Shaping a helical minibinder against a SnoaL-like protein

The surface at issue on this SnoaL-like domain-containing protein had two main parts: a helix near the end of the chain, carrying a mix of hydrophobic and small polar side chains, and a loop built around a glycine, a leucine and a proline. The binder was a 79-residue miniprotein.

Target sequence: MTVDTTRALIETYFAAFNAGDTDKMASLVIDDVAHDVNQGERRSGREAFKAFNAHMTRCYREELSQMVIFVAEDGARAAAEFIVSGSYLVTDEGLPEANGQTYRLPAGSFFEIRDGKIARITTYYNLTDWSAQVVG

Starting binder: DIEREFRRAYRAIQYLRFVLENGGSENTLAIAIALARYFLRRWIRLLEEDDDDGEEIARIIEQLQQVLQQLRRALEEKQ

Computed backbone of the complex, before any changes:
């Protein structure tokens, strides 16, 4: 792994996200990918990753922008900071009722790279900020 | 816009009570607690600003404090 190849992988991943190409996103991760979002339980495996993304696509329409990608010297770890802009369209269980509210907030993701693919994605954002935006 | 602030607070309280009534997961309860704390801090600052609506602001604060306590207890019972 090199810094350049890892950067290209992460760029491809974000481009796939913005294109709504969840099959492409799934092709970029390993079979036993680890997926973390905030304080939630880790999801393991490509099928769980695909199911999560399908659920997100049902409830939300999102675009990521202003990405800054950091890659560790050995290319095995990376991070990105970015802005999430979106609309909350279908009520996600346990969260406030959806009625088309828009939201915009900073987020960050941390990546582990193995065998030229993403082995772990850990995403954080201020859940209080998001919640306050969508109740109002 | 104070009217929008009141509407947001009432919607938040409605959501928080819905979570209590329907029994949330640990994750849902944690989110609800964070939201309750956010609105509580915001509304305490509004009360400090000598608003003509002080009595109604105080009622919002009381409701947020009550529901926050209930949410914390609910989370503790799941842990």

On the target, the helix contributed Leu127, Thr128, Trp130, Ser131, Ala132 and Val135, with Gly136 just beyond it. The loop contributed Glu93 to Pro96, and Gln39 came from a separate loop. All structures and binding effects described here were inferred by computation, not observed in an experiment.

Each design was made from the incumbent, meaning the best design so far. The starting binder, which could not be placed on the target with confidence, held that role first.

The first design, R8Q/Y15K, was predicted to destabilize the complex. Both changes lay in the binder's first helix, where one removed a positive charge and the other traded an aromatic ring for a flexible, charged chain. Neither version had a reliable pose, so contacts could not explain the loss.

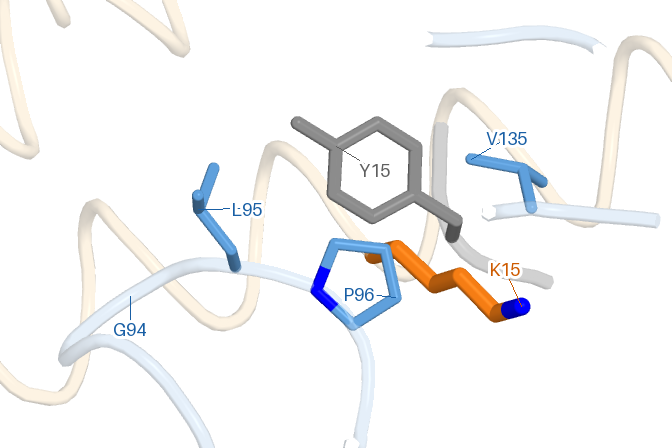
Y15K near target Gly94, Leu95, Pro96 and Val135, with the old side chain in gray, the new one in orange and target residues in blue. These views use one predicted model apiece and draw its polar contacts as dashes; only those that persist from model to model count as bonds in the text.

With Y15A/I31A, computed binding went down. A large side chain on each of the binder's first two helices was cut back to a methyl group. Losing hydrophobic surface was a plausible cause, though the placement stayed uncertain and the two changes could not be separated.

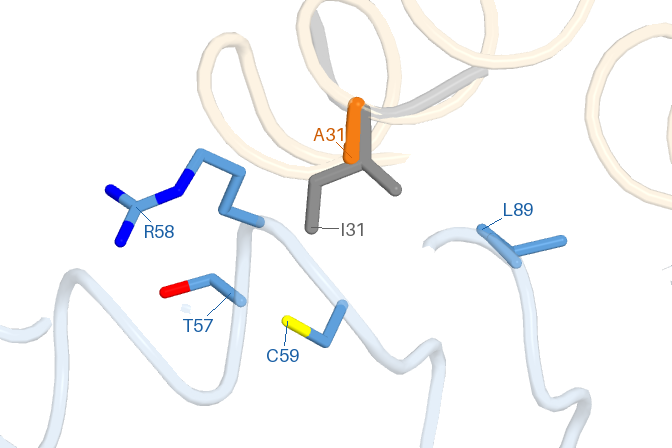
I31A with target Thr57, Arg58, Cys59 and Leu89, the old binder laid onto the new pose.

Y15K alone also lowered computed binding. There was still no dependable model of the interface, but the single change showed that tyrosine was favored over lysine at binder position 15.

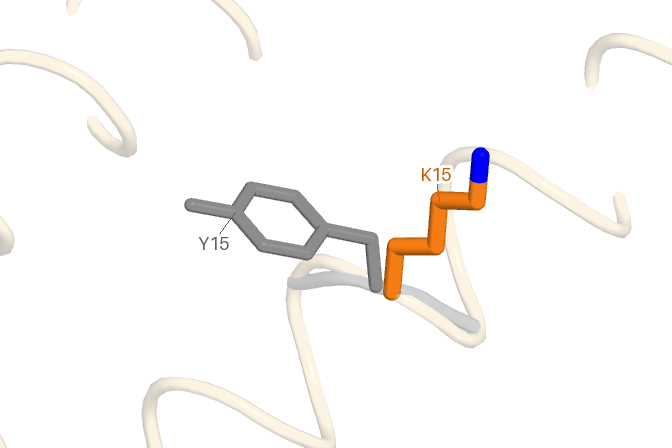
Y15K with the old binder laid onto the new pose and no target residue close enough to draw.

R11L/Y15F was predicted to destabilize the complex. The first helix became more hydrophobic, and position 15 kept its ring while losing its hydroxyl. That hydroxyl may have mattered, but with the pose unresolved the new leucine could equally have been responsible.

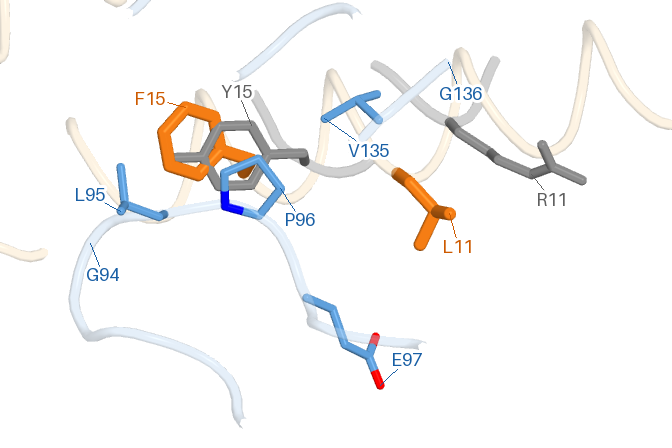
Y15F and R11L with target Gly94 to Glu97, Val135 and Gly136.

D1S/R11S left computed binding about the same. Serines replaced charged residues at the binder's N-terminus and in its first helix, and no clear pose emerged. The starting binder remained the incumbent.

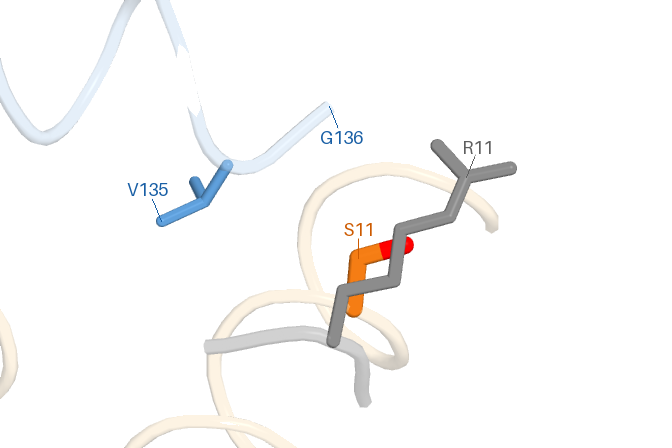
R11S with target Val135 and Gly136.

R11H made little difference to computed binding and was not kept. The histidine only grazed target Val135, which suggested that binder position 11 lay at the margin of the interface.

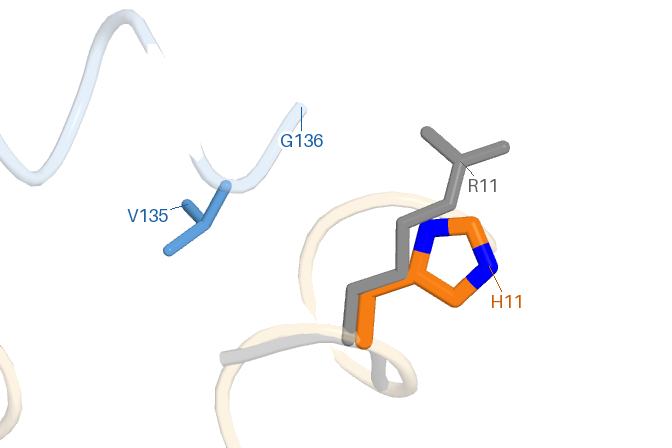
R11H with target Val135 and Gly136.

A34L raised computed binding and became the incumbent. Where the alanine version had no trustworthy placement, the new Leu34 on the binder's second helix rested against target Leu127. The longer side chain probably reached a hydrophobic partner that a methyl group could not, shielding both leucines from water and helping to seat the helix.

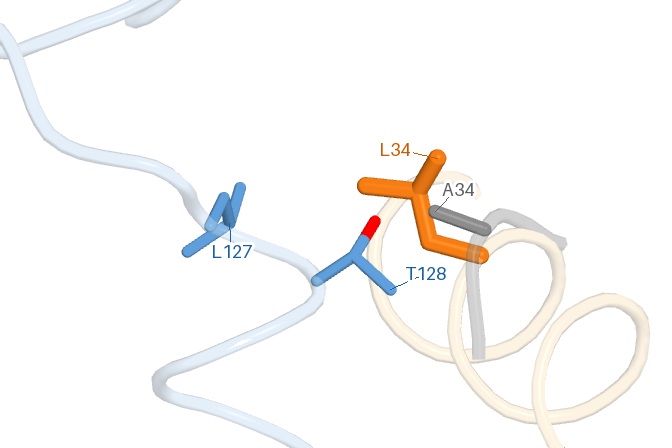
A34L with target Leu127 and Thr128.

R4S/R8F was predicted to destabilize the complex severely. In the incumbent's first helix, Arg4 had merely brushed target Gly136, whereas Arg8 had lain against that residue and hydrogen-bonded to the backbone of both Ala132 and Gly136. The variant had no reliable pose. Arginine can donate hydrogen bonds to the exposed carbonyls at a helix end and a phenylalanine side chain cannot, so R8F was the likelier cause, although it was not tested alone.

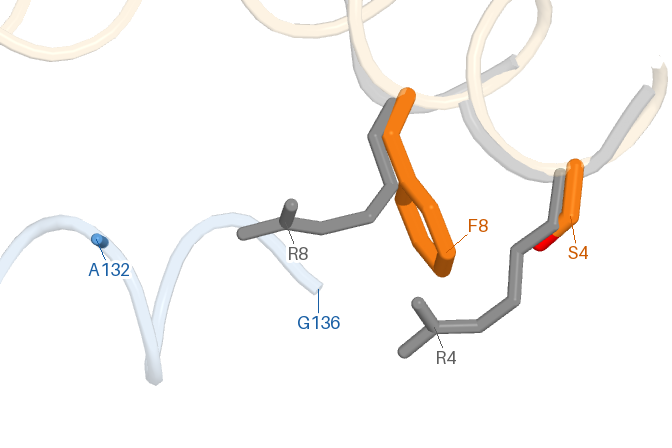
R8F and R4S with target Ala132 and Gly136, the variant laid onto the earlier design's pose.

Computed binding fell with G24Y/Y38H. Binder Gly24 had sat in a loop without lasting target contact, while Tyr38 on the second helix had covered target Thr128 and Ala132. Afterward the binder's placement became uncertain. The smaller ring may have covered that patch less well, or the loop may have needed glycine's flexibility.

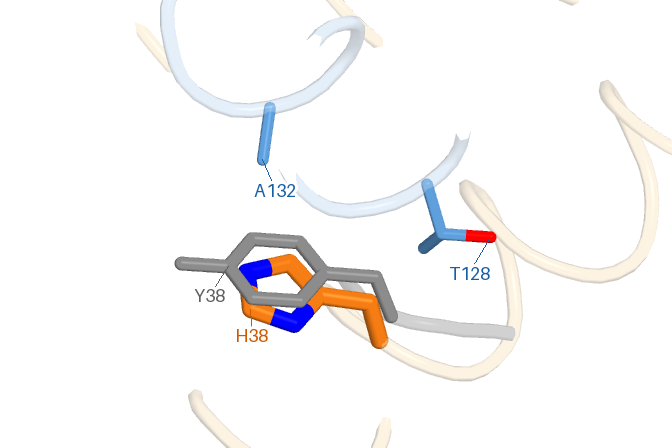
Y38H with target Thr128 and Ala132.

I13Q/T28V/D53H was predicted to stabilize the complex, and all three changes were carried forward. Binder positions 13, in the first helix, and 53, in a loop, made no consistent contact before or after. On the second helix, Val28 lay against target Gly94 just as the threonine had. Replacing a hydroxyl with a methyl may have suited that close approach, but the unchanged contacts did not reveal which change helped.

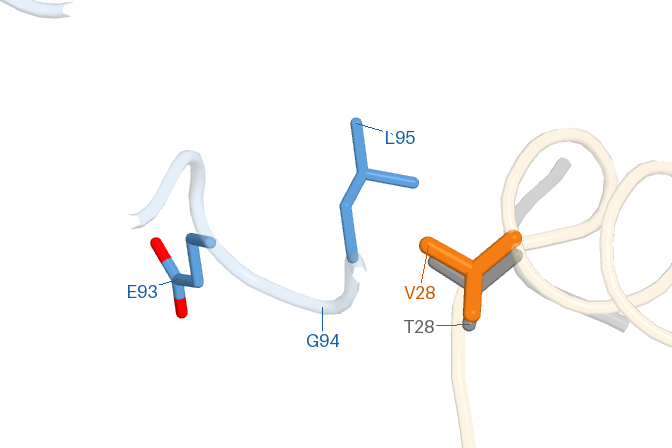
T28V with target Glu93, Gly94 and Leu95.

With A30Q/R42K, computed binding went up sharply, giving a new incumbent. Both changes were on the second helix. Binder Ala30 had made no sustained contact, but Gln30 reached target Gln39, resting against it and forming a hydrogen bond. Position 42 stayed out of the interface as either arginine or lysine. Elsewhere, binder Arg8 regained a hydrogen bond to the backbone of target Gly136, and binder Leu35 lost its packing against target Ala132. A glutamine amide can both donate and accept hydrogen bonds, which made the new pairing an attractive explanation, though A30Q was never isolated.

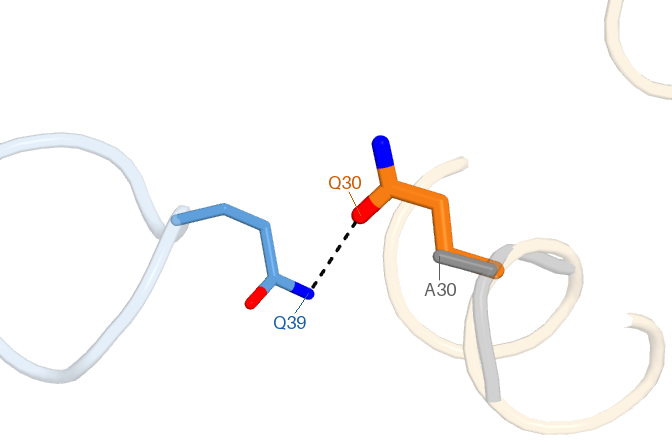
A30Q with target Gln39.

Y38H, now on its own, lowered computed binding. The histidine still met target Thr128 and Ala132, but binder Arg8 lost its hydrogen bond to the backbone of target Gly136. Tyrosine's larger, less polar ring probably fitted the methyl groups of this patch better, and may have helped hold the neighboring helix in position.

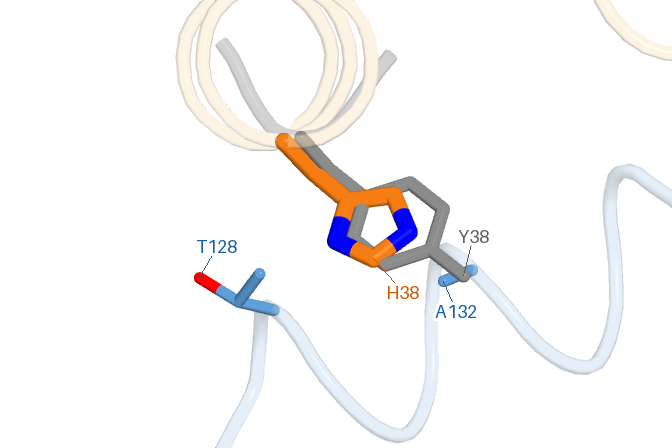
Y38H with target Thr128 and Ala132.

Q30S/Y38M was predicted to destabilize the complex greatly. The incumbent had engaged target Gln39 through Gln30 and the target helix through Tyr38, while the variant could not be placed with confidence. Serine was probably too short to reach as glutamine had, and methionine lacked a flat ring. Either loss, or both, could have mattered.

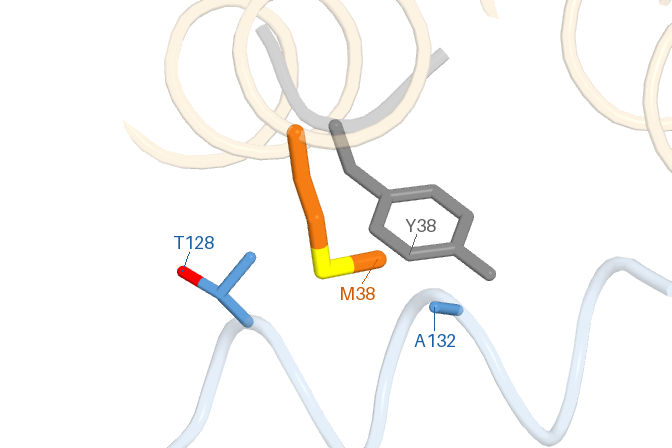
Y38M with target Thr128 and Ala132.

L34Q sent computed binding steeply down. In this incumbent, Leu34 had nestled against target Leu127 and Thr128. Glutamine kept touching Thr128 and even hydrogen-bonded to it, but it lost Leu127, and the hydrogen bond from binder Gln30 to target Gln39 disappeared too. The new polar contact apparently could not repay the loss of hydrophobic packing and the disturbance one helical turn away.

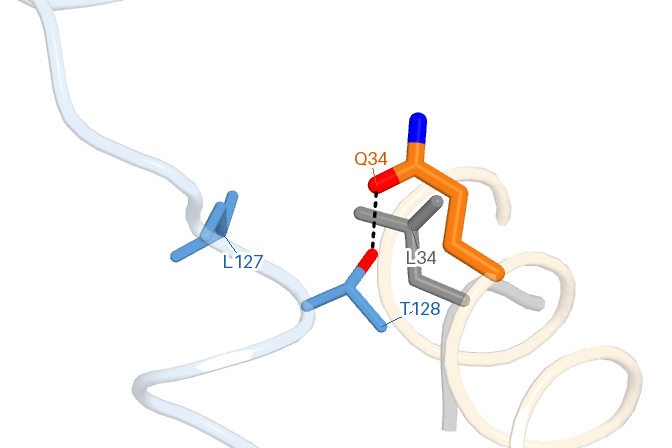
L34Q with target Leu127 and Thr128.

Y15M/Q30S brought a large drop in computed binding. Binder Tyr15 had lain across target Gly94, Leu95 and Pro96 and hydrogen-bonded to the Gly94 backbone, while binder Gln30 had held target Gln39. No dependable pose remained afterward. Methionine offered neither ring nor hydroxyl, which fitted the earlier losses at position 15, but Q30S had appeared in another steep decline and could have accounted for much of this one.

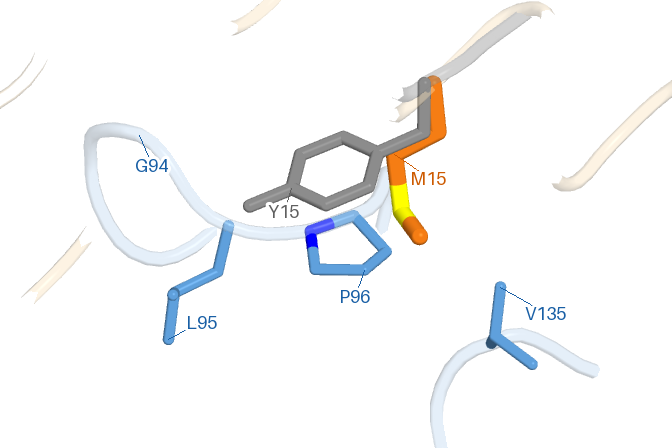
Y15M with target Gly94, Leu95, Pro96 and Val135, the variant laid onto the earlier design's pose.

A12V/W43F was predicted to stabilize the complex and took over as the incumbent. On the binder's first helix, Ala12 had scarcely reached target Val135, whereas Val12 packed against it. Position 43 on the second helix had no persistent target contact with either ring. Filling a small hydrophobic gap was the simplest reading, although an effect of Phe43 on the binder's own fold could not be excluded.

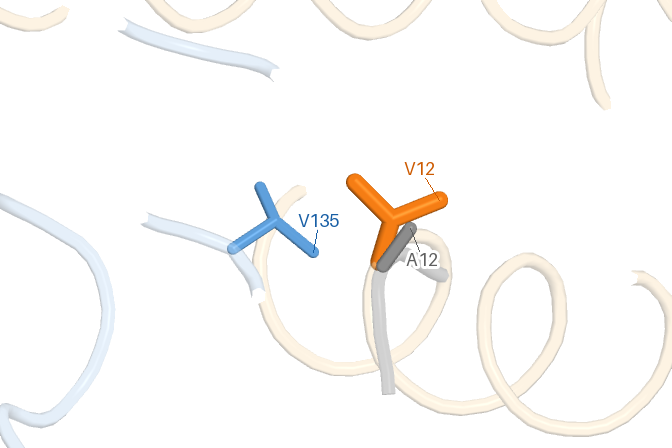
A12V with target Val135.

With R4V/R11V/L34I, computed binding went down. Binder position 4 lost its faint contact with target Gly136, and position 11, which had skimmed target Val135 and Gly136, now skimmed only Val135. Binder Ile34 still met target Leu127 and Thr128, but binder Gln30 no longer packed against target Gln39. Isoleucine branches closer to the backbone than leucine and may have shifted the local fit, though removing the two arginines could also have contributed.

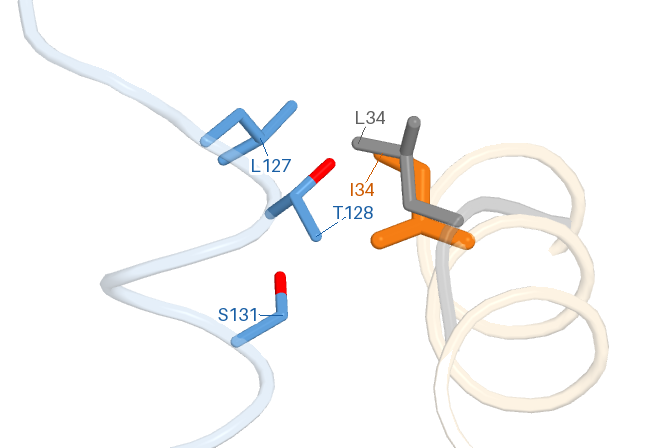
L34I with target Leu127, Thr128 and Ser131.

The best design overall was therefore the one that introduced A12V/W43F, carrying A12V/I13Q/T28V/A30Q/A34L/R42K/W43F/D53H in all. Its computed binding was far above that of the starting binder, and its interface was predicted with confidence.

Final binder: DIEREFRRAYRVQQYLRFVLENGGSENVLQIAILLARYFLRKFIRLLEEDDDHGEEIARIIEQLQQVLQQLRRALEEKQ

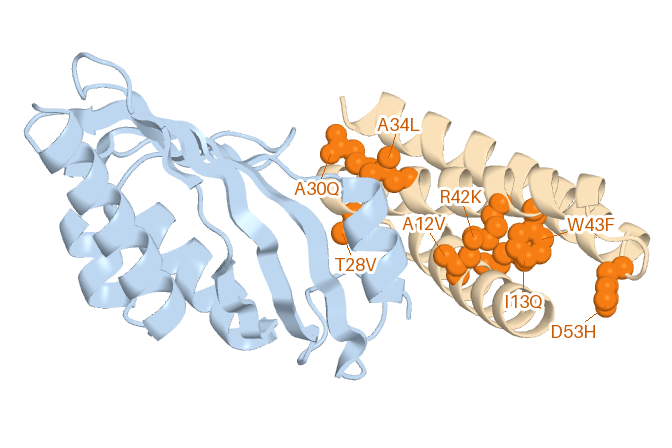
The whole final complex, with the target in pale blue, the binder in pale orange and side chains that differ from the start as orange spheres.

For this target, the predictions favored a hydrophobic center with hydrogen bonds around it. The binder's second helix supplied most of that center: Leu34 on target Leu127 and Thr128, Ile31 on target Leu95 and Leu127, Leu35 on target Ser131 and Val135, and Tyr38 on target Thr128 and Ala132. Leucine at 34 and tyrosine at 38 had direct support from single changes. Compact valines at binder positions 12 and 28 met target Val135 and Gly94 respectively, though each arrived alongside other changes.

Around that center, the favored side chains were long enough to reach a polar partner: arginine at binder position 8 for the backbone of target Ala132 and Gly136, tyrosine at 15 to cover the target loop and bond to its Gly94 backbone, and glutamine at 30 for target Gln39. The predictions argued against a tiny or polar residue at binder position 34, histidine at 38 and lysine at 15. With less certainty, since those changes came in combinations, they also argued against replacing the binder's Arg8 or shortening its Gln30 or Ile31.